# Nanobody substitutions against a Bacillota AraC-type DNA-binding domain-containing protein

Target sequence (possibly a single domain of the protein): MWDYFKPELTKRLSELSVDDSTSARVRSILTELLPSGEFTIDDVAKKLGYSKRTLQRKLSSENSTFQKQLNSTREVLALNYLQNTDMTTSDIAYLLGYQEFNSFLRAFSIWKGMSISEYREKMNK

Starting nanobody, numbered sequentially along the chain: EVQLVESGGGLVQTGDSLRLSCAASGSLSSAYWTAWFRQAPGKQRELVARVTRSGSIKYADFAKVRFTISRDTAKQTVYLQMSSLRPEDTAVYYCAVVKGLLLYWGQGTQVTVSS

A model of the two together, with the target as the first chain:
């Protein structure tokens, strides 16, 4: 299961970025780190060989932040789990590092402009 | 496949301490993370504490002073030491494990804190 999802997630993240930007590298690393529970800015900076300060500066120069890249990666992972697994939506939320299910529901509504229940119904069509 | 069994819950009084245990049927050393969650009546299930494979720990704000998560990988067991218990800590406490990209839950253990 992981091997199937990981290649597909990496492809989707690459297709969202047309260059080798720091933002794209952060998203690629986060696809591996998010399920592990070890996905702080320090964790990602270490993987890139940067200090935290250097990573923040490079992302800022691309008009982004670590939080923006984390949210973007969480969205991609959530959609992949919804499309390719039978995990419950609450289990997906906890796997993506949310402490409470409603926090995930609010984030999903912002990402997709609809509730996760509505999204699942359209996906099954 | 991982089976999880919580124990150590019960009725205690405000200010008491309690240690919860979660025995796993499989190796916890290969788990991505192990955690305790809780669910009070009428409330959402919420993270209490999580420990990753490397030993990094995250606590919920309500827990970070009063609760300690630990694990014994030789015994395939994760613990939650709770101190200075309050009535608002009354909940069913669940053990959770992520292994092989799947999230496994125990059946839960009830903790009731009386005034």
């Amino acid at each position: 299961m992981w091997d199937y999802f990981k290649p597909e997630l990496t492809k989707r993240l690459s297709e969202l970025s047309v260059d080798d930007s720091t933002s794209a590298r952060v998203r690629s690393i986060l696809t591996e780190l998010l399920p592990s529970g070890e996905f702080t800015i320090d964790d990602v900076a270490k993987k890139l060989g940067y200090s935290k300060r250097t990573l923040q500066r490079k992302l800022s120069s691309e008009n982004s932040t670590f939080q923006k890249q984390l949210n973007s990666t969480r969205e991609v992972l959530a959609l992949n789990y919804l499309q390719n697994t039978d995990m419950t939506t609450s289990d997906i939320a906890y796997l993506l590092g949310y402490q409470e299910f409603n926090s995930f529901l609010r984030a999903f509504s912002i990402w997709k402009g609809m509730s996760i229940s509505e999204y699942r119904e359209k996906m099954n069509k | 496949e991982v089976q999880l069994v919580e124990s150590g819950g019960g009725l205690v009084q405000t200010g008491d301490s309690l240690r919860l245990s979660c025995a796993a049927s499989g190796s916890l050393s290969s788990a991505y993370w192990t955690a305790w969650f809780r669910q009070a009546p009428g409330k959402q299930r919420e993270l209490v504490a999580r420990v990753t494979r490397s030993g990094s720990i995250k606590y919920a704000d309500f827990a970070k002073v009063r609760f300690t998560i630990s694990r014994d990988t030789a015994k395939q067991t994760v613990y939650l030491q709770m101190s200075s218990l309050r009535p608002e800590d009354t909940a069913v406490y669940y053990c959770a494990v992520v292994k092989g990209l799947l999230l496994y839950w125990g059946q839960g253990t009830q903790v009731t804190v009386s005034s």

All structures were modeled, and the binding outcomes drawn from them are predictions rather than measurements.

## p.Ser56Ile + p.Leu103Phe

The variant carrying p.Ser56Ile in CDR2 and p.Leu103Phe in CDR3 ranked worse than the starting nanobody, which remained the current lead. Both substitutions added hydrophobic bulk, but neither design could be placed reliably on the target, so contacts offered no explanation.

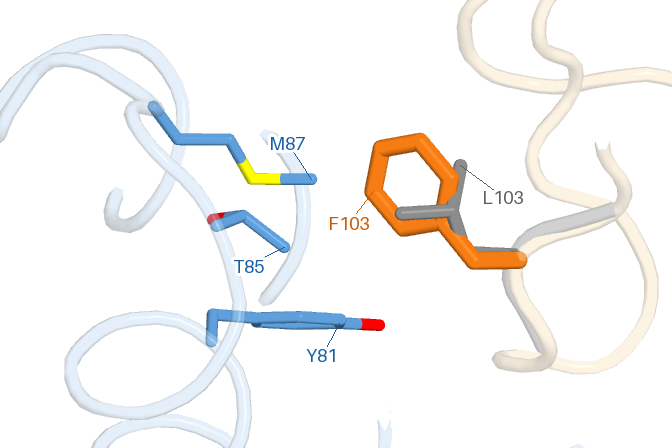
p.Leu103Phe near target Tyr81, Thr85 and Met87, with the old binder superposed on the new pose (old side chain gray, new orange, target residues blue). These views use one predicted model apiece and draw its polar contacts as dashes; a bond that most other predictions lack is treated as absent in the text.

## p.Arg50Tyr + p.Leu102Met

With p.Arg50Tyr + p.Leu102Met, predicted affinity fell. CDR2 traded a positive charge for an aromatic ring and CDR3 gained a more flexible hydrophobic side chain, while the binding position stayed uncertain.

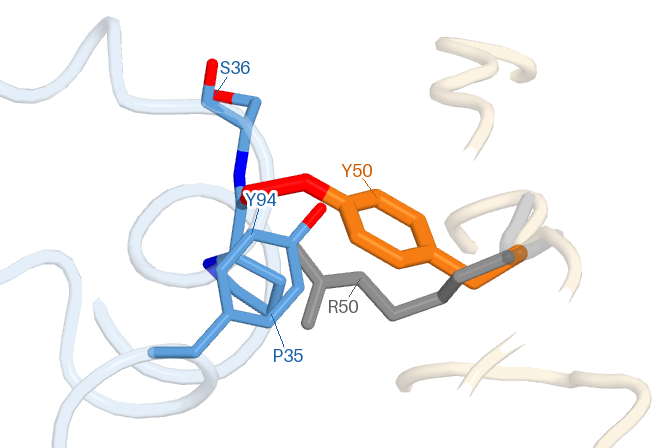
p.Arg50Tyr near target Pro35, Ser36 and Tyr94, with the old binder superposed on the new pose.

## p.Val98Met

The single substitution p.Val98Met scored below the starting nanobody. It replaced a short, branched CDR3 side chain with a longer one, but without a dependable pose the loss could not be traced to a contact.

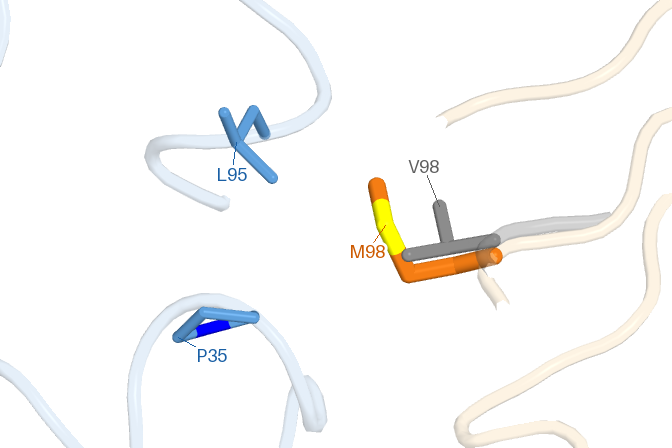
p.Val98Met with target Pro35 and Leu95.

## p.Arg50His + p.Leu101Val

The pair p.Arg50His + p.Leu101Val was computed to be unfavorable. Shortening these CDR2 and CDR3 side chains left the nanobody's placement unresolved, and neither substitution was kept.

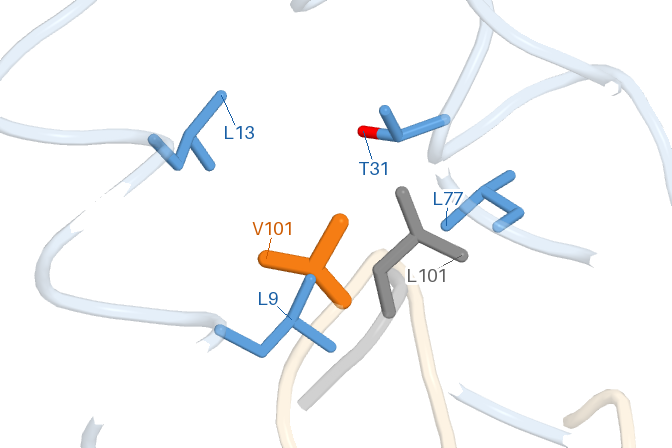
p.Leu101Val near target Leu9, Leu13, Thr31 and Leu77, with the old binder superposed on the new pose.

## p.Ser56Ala + p.Leu101Pro

Combining p.Ser56Ala with p.Leu101Pro left predicted affinity essentially unchanged. Removing a CDR2 hydroxyl and constraining the CDR3 backbone produced no well-defined complex, and the starting nanobody remained the current lead.

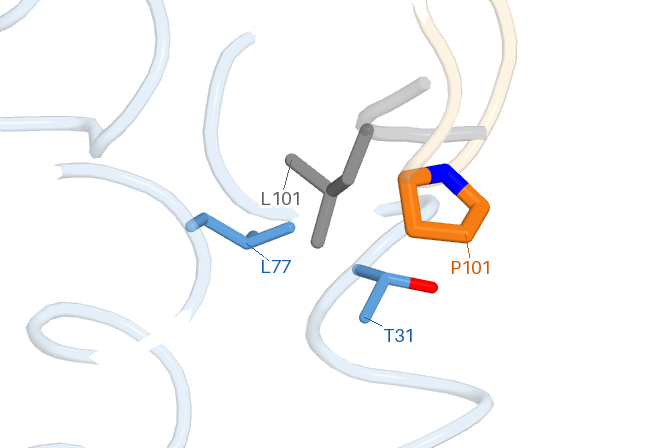
p.Leu101Pro near target Thr31 and Leu77, with the old binder superposed on the new pose.

## p.Tyr32Asn + p.Leu102Arg

The p.Tyr32Asn + p.Leu102Arg variant was predicted to bind far more tightly and became the current lead. A credible pose now emerged: Asn32 in CDR1 hydrogen-bonded to the backbone of target Pro35, and Arg102 in CDR3 formed a salt bridge with target Asp86. A compact amide suits an exposed backbone group, and arginine supplies a charge that leucine lacks. Either or both may have helped settle the complex.

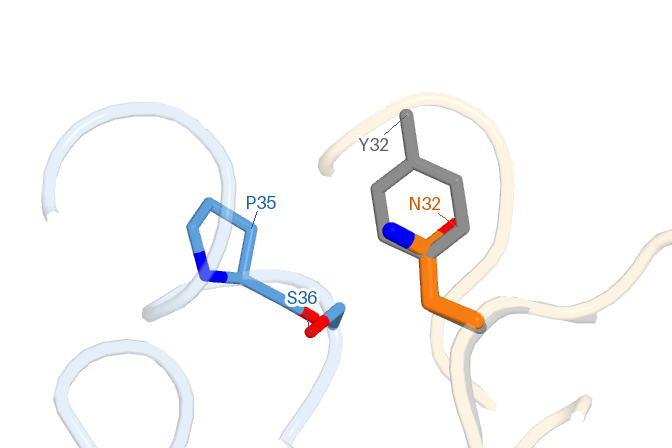
p.Tyr32Asn with target Pro35 and Ser36.

## p.Arg53Lys + p.Val98Leu

The variant with p.Arg53Lys + p.Val98Leu ranked level with the current lead and was not retained. In CDR2, Arg53 had only grazed target Glu38, and Lys53 made no lasting contact. Leu98 kept the valine's packing against target Leu95 and also reached Pro35, but the added hydrophobic contact brought no net gain in this pairing.

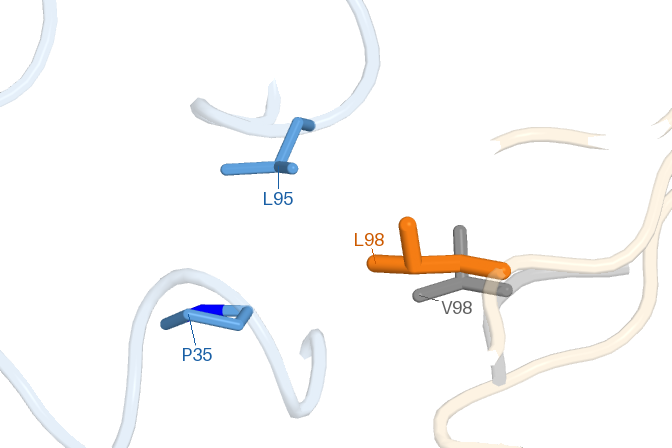
p.Val98Leu with target Pro35 and Leu95.

## p.Thr34Ser + p.Gly100Asn

Predicted affinity rose with p.Thr34Ser + p.Gly100Asn, and both were carried forward. Position 34 in CDR1 had no persistent target contact before or after, and Asn100 in CDR3 only brushed target Tyr4, where glycine had held no contact. These changes did little to explain the gain. An effect on loop shape was possible, since replacing glycine restricts the backbone.

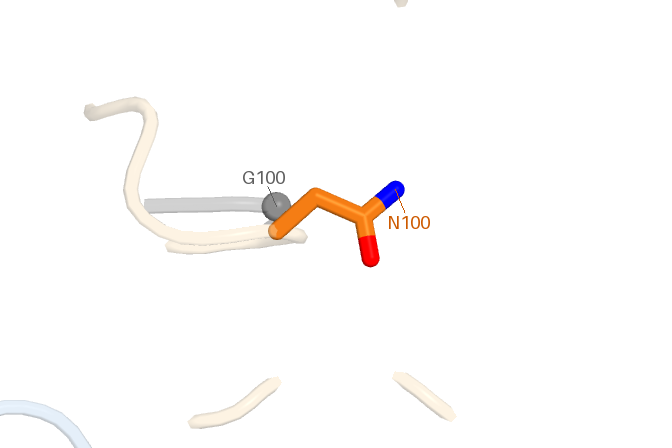
p.Gly100Asn, with no target residue near enough to be drawn.

## p.Thr52Ala + p.Leu103Asn

The combination p.Thr52Ala + p.Leu103Asn scored far below the current lead, and the pose became unreliable. Thr52 in CDR2 had packed against target Gly37 and Glu38 and hydrogen-bonded to Glu38, while Leu103 had rested on target Asp91 and Tyr94. Alanine lacks the hydroxyl, and polar asparagine is less suited than leucine to covering an aromatic ring, so two anchors were probably weakened at once.

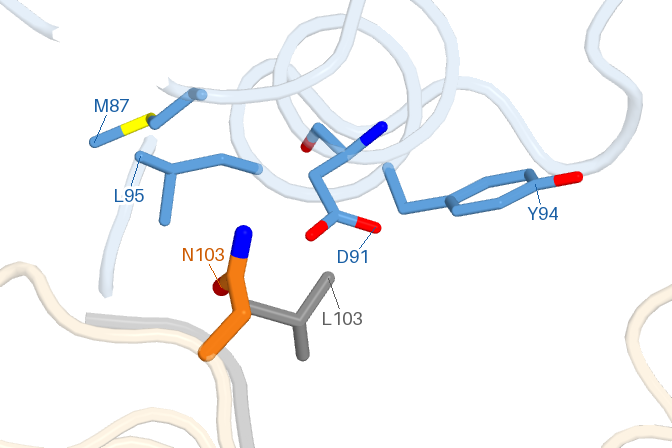
p.Leu103Asn near target Met87, Asp91, Tyr94 and Leu95, with the variant superposed on the earlier pose.

## p.Leu101Gln + p.Arg102Gly

Introducing p.Leu101Gln + p.Arg102Gly was computed to be strongly unfavorable. Leu101 had packed against target Met1, Tyr4 and Pro35; glutamine kept only Pro35 and added a hydrogen bond to target Tyr81. Arg102, which in the current lead lay against target Tyr4, gave way to a glycine with no stable contact. Binder Asn32 regained its hydrogen bond to the Pro35 backbone, but the new polar bonds apparently could not offset lost packing or a looser CDR3.

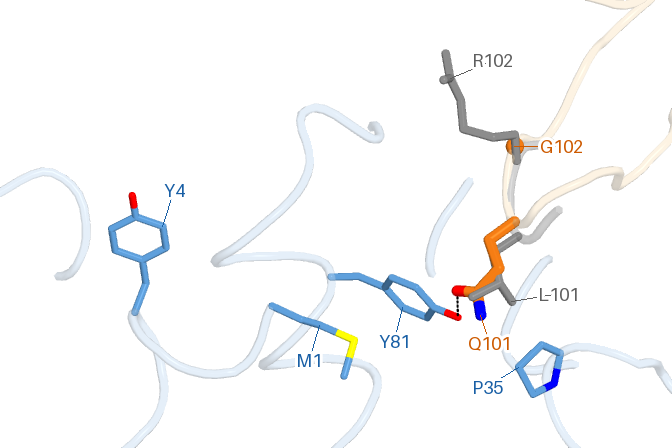
p.Leu101Gln + p.Arg102Gly with target Met1, Tyr4, Pro35 and Tyr81.

## p.Asn32Asp + p.Arg50Lys

The p.Asn32Asp + p.Arg50Lys variant scored on a par with the current lead and was not adopted. Asp32, like Asn32, lightly touched target Pro35 and Ser36, and Lys50 kept the arginine's marginal contact with target Gly37. Both replacements were close in size to the originals, which may explain why the pair was tolerated despite the added negative charge.

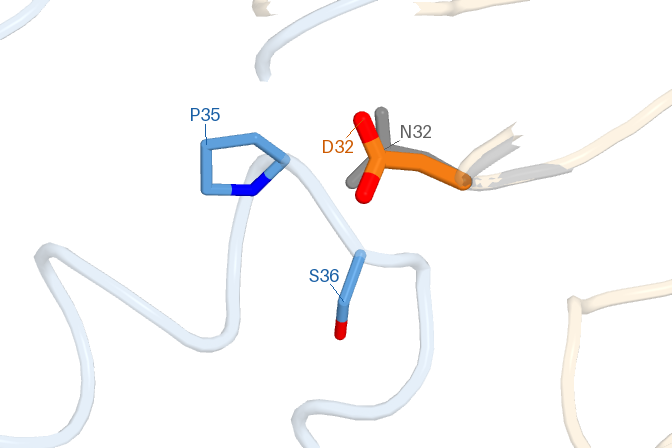
p.Asn32Asp with target Pro35 and Ser36.

## p.Thr52Ala + p.Ser56Asp

With p.Thr52Ala + p.Ser56Asp, predicted affinity fell sharply. Ala52 still packed against target Glu38 but lost the threonine's hydrogen bond to it and the contact with Gly37. Ser56 had also rested on Glu38, whereas Asp56 placed a negative charge near target Glu38 and Asp43. The missing bond and the charge repulsion were both plausible causes.

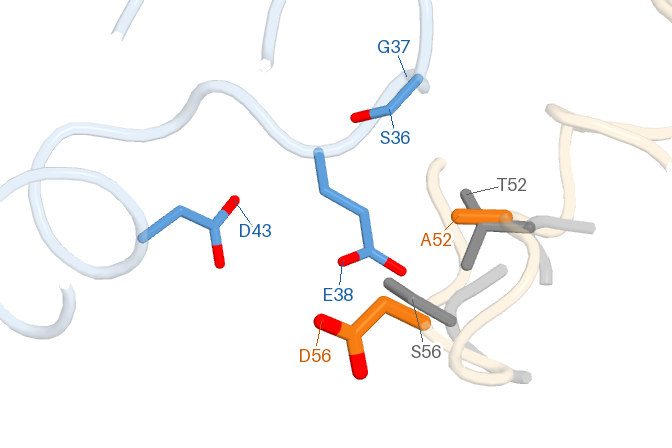
p.Thr52Ala + p.Ser56Asp with target Ser36, Gly37, Glu38 and Asp43.

## p.Trp33Phe + p.Leu101Lys

The variant bearing p.Trp33Phe + p.Leu101Lys ranked far worse and could no longer be positioned with confidence. Trp33 in CDR1 had skimmed target Pro35, Ser36, Gly37 and Tyr94, and Leu101 had packed against target Met1, Tyr4 and Pro35. A smaller ring may have covered less of the surface, and a charged lysine probably suited the largely nonpolar leucine site poorly.

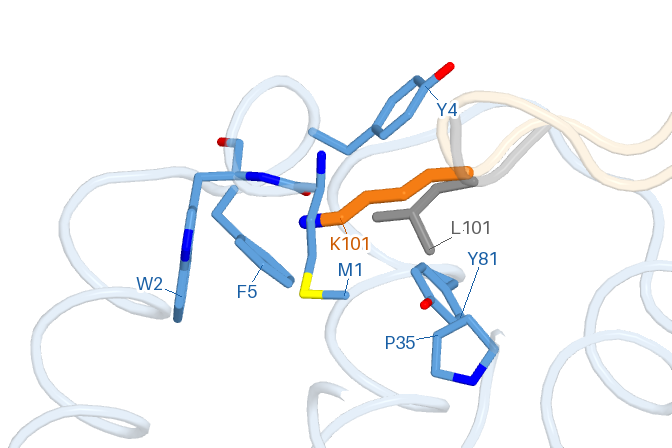
p.Leu101Lys near target Met1, Trp2, Tyr4, Phe5, Pro35 and Tyr81, with the variant superposed on the earlier pose.

## p.Val98Ala

On its own, p.Val98Ala was computed to be favorable, and the variant became the current lead. Valine had packed against target Leu95, which alanine only just reached, so added contact did not account for the gain. A smaller side chain may have let neighboring residues settle better. This would agree with methionine scoring lower in the starting nanobody and leucine bringing no gain alongside p.Arg53Lys.

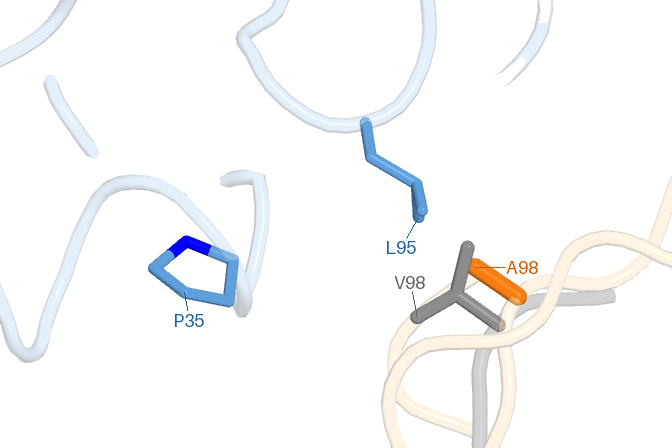
p.Val98Ala with target Pro35 and Leu95.

## p.Arg50Gly + p.Thr52Ser

The p.Arg50Gly + p.Thr52Ser variant was predicted to bind far more weakly, and its pose was uncertain. Arg50 had lightly contacted target Gly37, Phe39 and Gly97, next to the Thr52 anchor on target Gly37 and Glu38. Serine kept a hydroxyl but lacked threonine's methyl group, and glycine removed the arginine side chain entirely. Either loss could have unsettled CDR2.

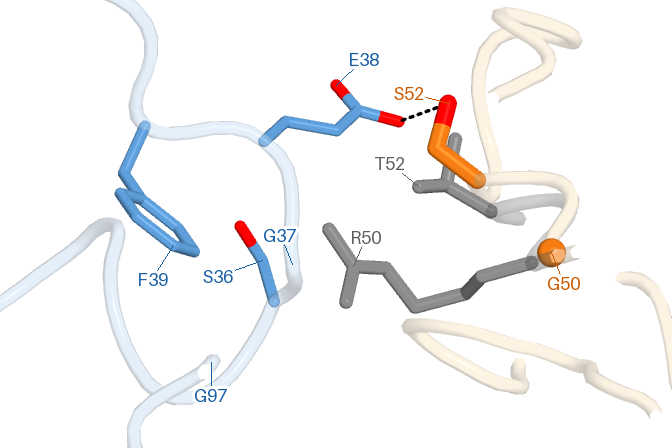
p.Arg50Gly + p.Thr52Ser with target Ser36, Gly37, Glu38, Phe39 and Gly97.

## p.Ser29Ala + p.Leu103Ile

Together, p.Ser29Ala + p.Leu103Ile were computed to be about neutral, and the current lead stood. Position 29 in CDR1 made no sustained contact in either form. Ile103 preserved the leucine's packing against target Asp91 and Tyr94 and added Leu95, suggesting that this site accepted either branched hydrophobic side chain.

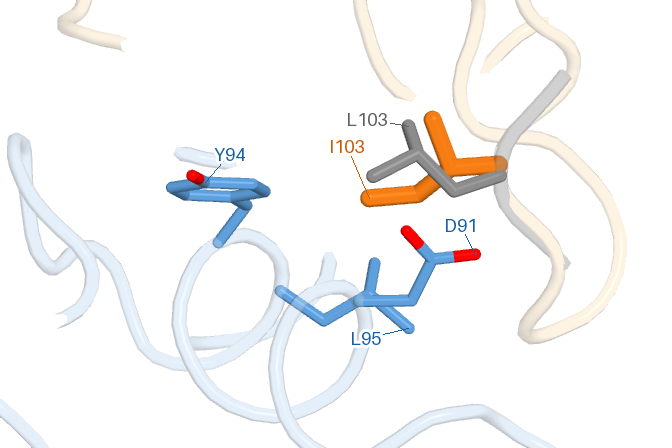
p.Leu103Ile with target Asp91, Tyr94 and Leu95.

## p.Thr52Ile

Alone, p.Thr52Ile scored far below the current lead. Isoleucine, branched like threonine, still packed against target Gly37 and Glu38 but could not hydrogen-bond to the glutamate. This isolated the importance of position 52 and suggested that packing could not replace the hydroxyl, although the extra bulk may also have contributed.

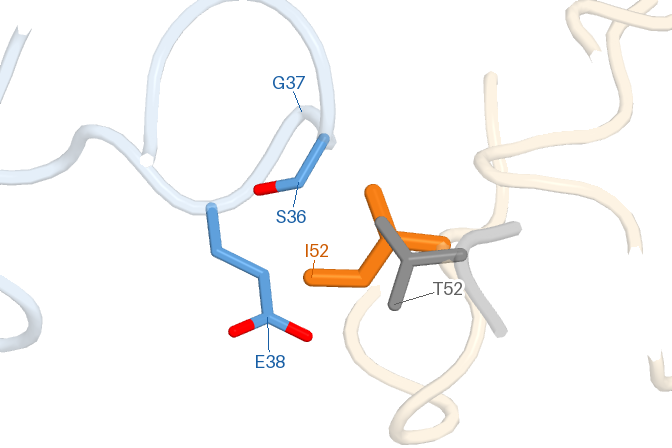
p.Thr52Ile with target Ser36, Gly37 and Glu38.

## p.Arg50Tyr + p.Leu101Phe

The double substitution p.Arg50Tyr + p.Leu101Phe ranked far worse and yielded no trustworthy pose. In the current lead, Arg50 sat at the edge of target Gly37, Phe39 and Gly97, and Leu101 packed against target Pro35 and Tyr81. Rigid rings may have fitted one or both sites poorly, and tyrosine also removed a positive charge.

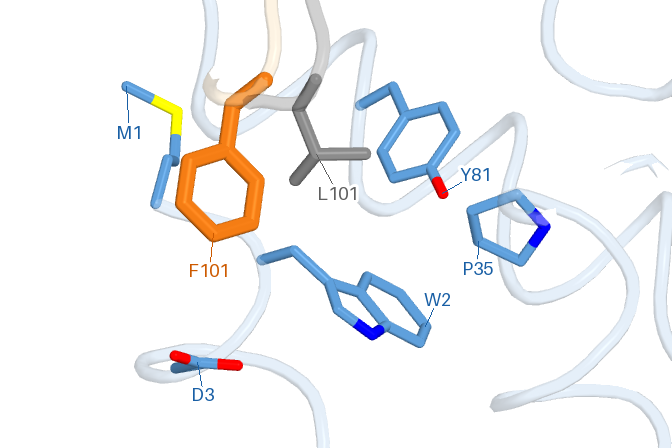
p.Leu101Phe near target Met1, Trp2, Asp3, Pro35 and Tyr81, with the variant superposed on the earlier pose.

## p.Thr52Gln

Predicted affinity fell with p.Thr52Gln, which was not kept. Glutamine maintained packing against target Gly37 and Glu38 but exchanged the hydrogen bond to Glu38 for one to the Gly37 backbone, to which binder Arg50 now also bonded. These bonds may explain why the loss was smaller than with isoleucine, yet they apparently did not make up for the bond to Glu38.

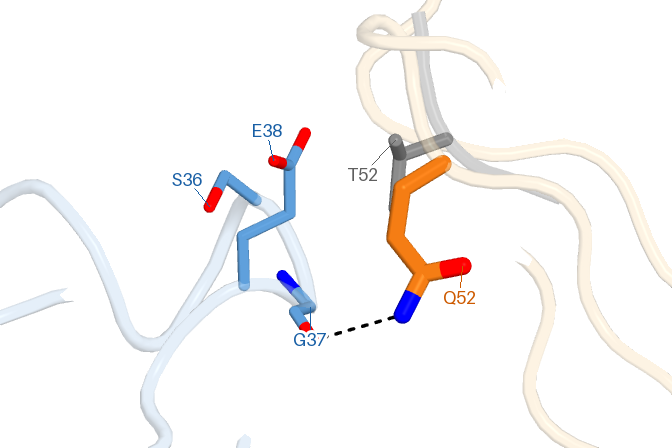
p.Thr52Gln with target Ser36, Gly37 and Glu38.

## Final design and target preferences

The best design carried p.Tyr32Asn + p.Thr34Ser + p.Val98Ala + p.Gly100Asn + p.Leu102Arg. It was predicted to bind far more tightly than the starting nanobody, with a confidently modeled interface.

Final sequence: EVQLVESGGGLVQTGDSLRLSCAASGSLSSANWSAWFRQAPGKQRELVARVTRSGSIKYADFAKVRFTISRDTAKQTVYLQMSSLRPEDTAVYYCAVAKNLRLYWGQGTQVTVSS

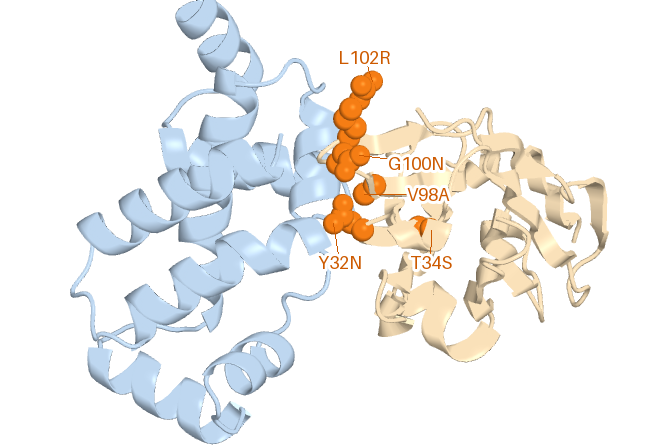
The whole final complex, with the target pale blue, the binder pale orange and side chains that differ from the start as orange spheres.

At the target's Gly37–Glu38 loop, the predictions favored small hydroxyl-bearing side chains. Binder Thr52 and Ser54 hydrogen-bonded to Glu38, and Ser56 packed against it. Threonine at 52 was the best-supported requirement, since every variant replacing it ranked worse.

On the target's helices, the models favored hydrophobic packing: binder Leu101 on Pro35 and Tyr81, Leu103 on Asp91 and Tyr94, and Trp33 on Leu95. Isoleucine appeared acceptable at 103, and the small alanine was preferred at 98.

The nanobody framework also contributed, although it was never varied. Its Phe37 and Trp105 packed against target Tyr94, and Trp105 hydrogen-bonded to target Asp91. Binder Gln44 rested on target Asn102, Leu47 packed and formed a backbone hydrogen bond with target Gln99, and Glu46 lay against target Glu100 despite their like charges.

The predictions also favored keeping Asn32 + Arg102 and Ser34 + Asn100, each gained as a pair, although none of these residues was among the main final contacts. They argued against a nonpolar or longer side chain at 52. Less certainly, because these substitutions came in pairs, they disfavored an acidic residue at 56, glycine or tyrosine at 50, glycine at 102, phenylalanine at 33, and polar, charged or aromatic replacements for the leucines at 101 and 103.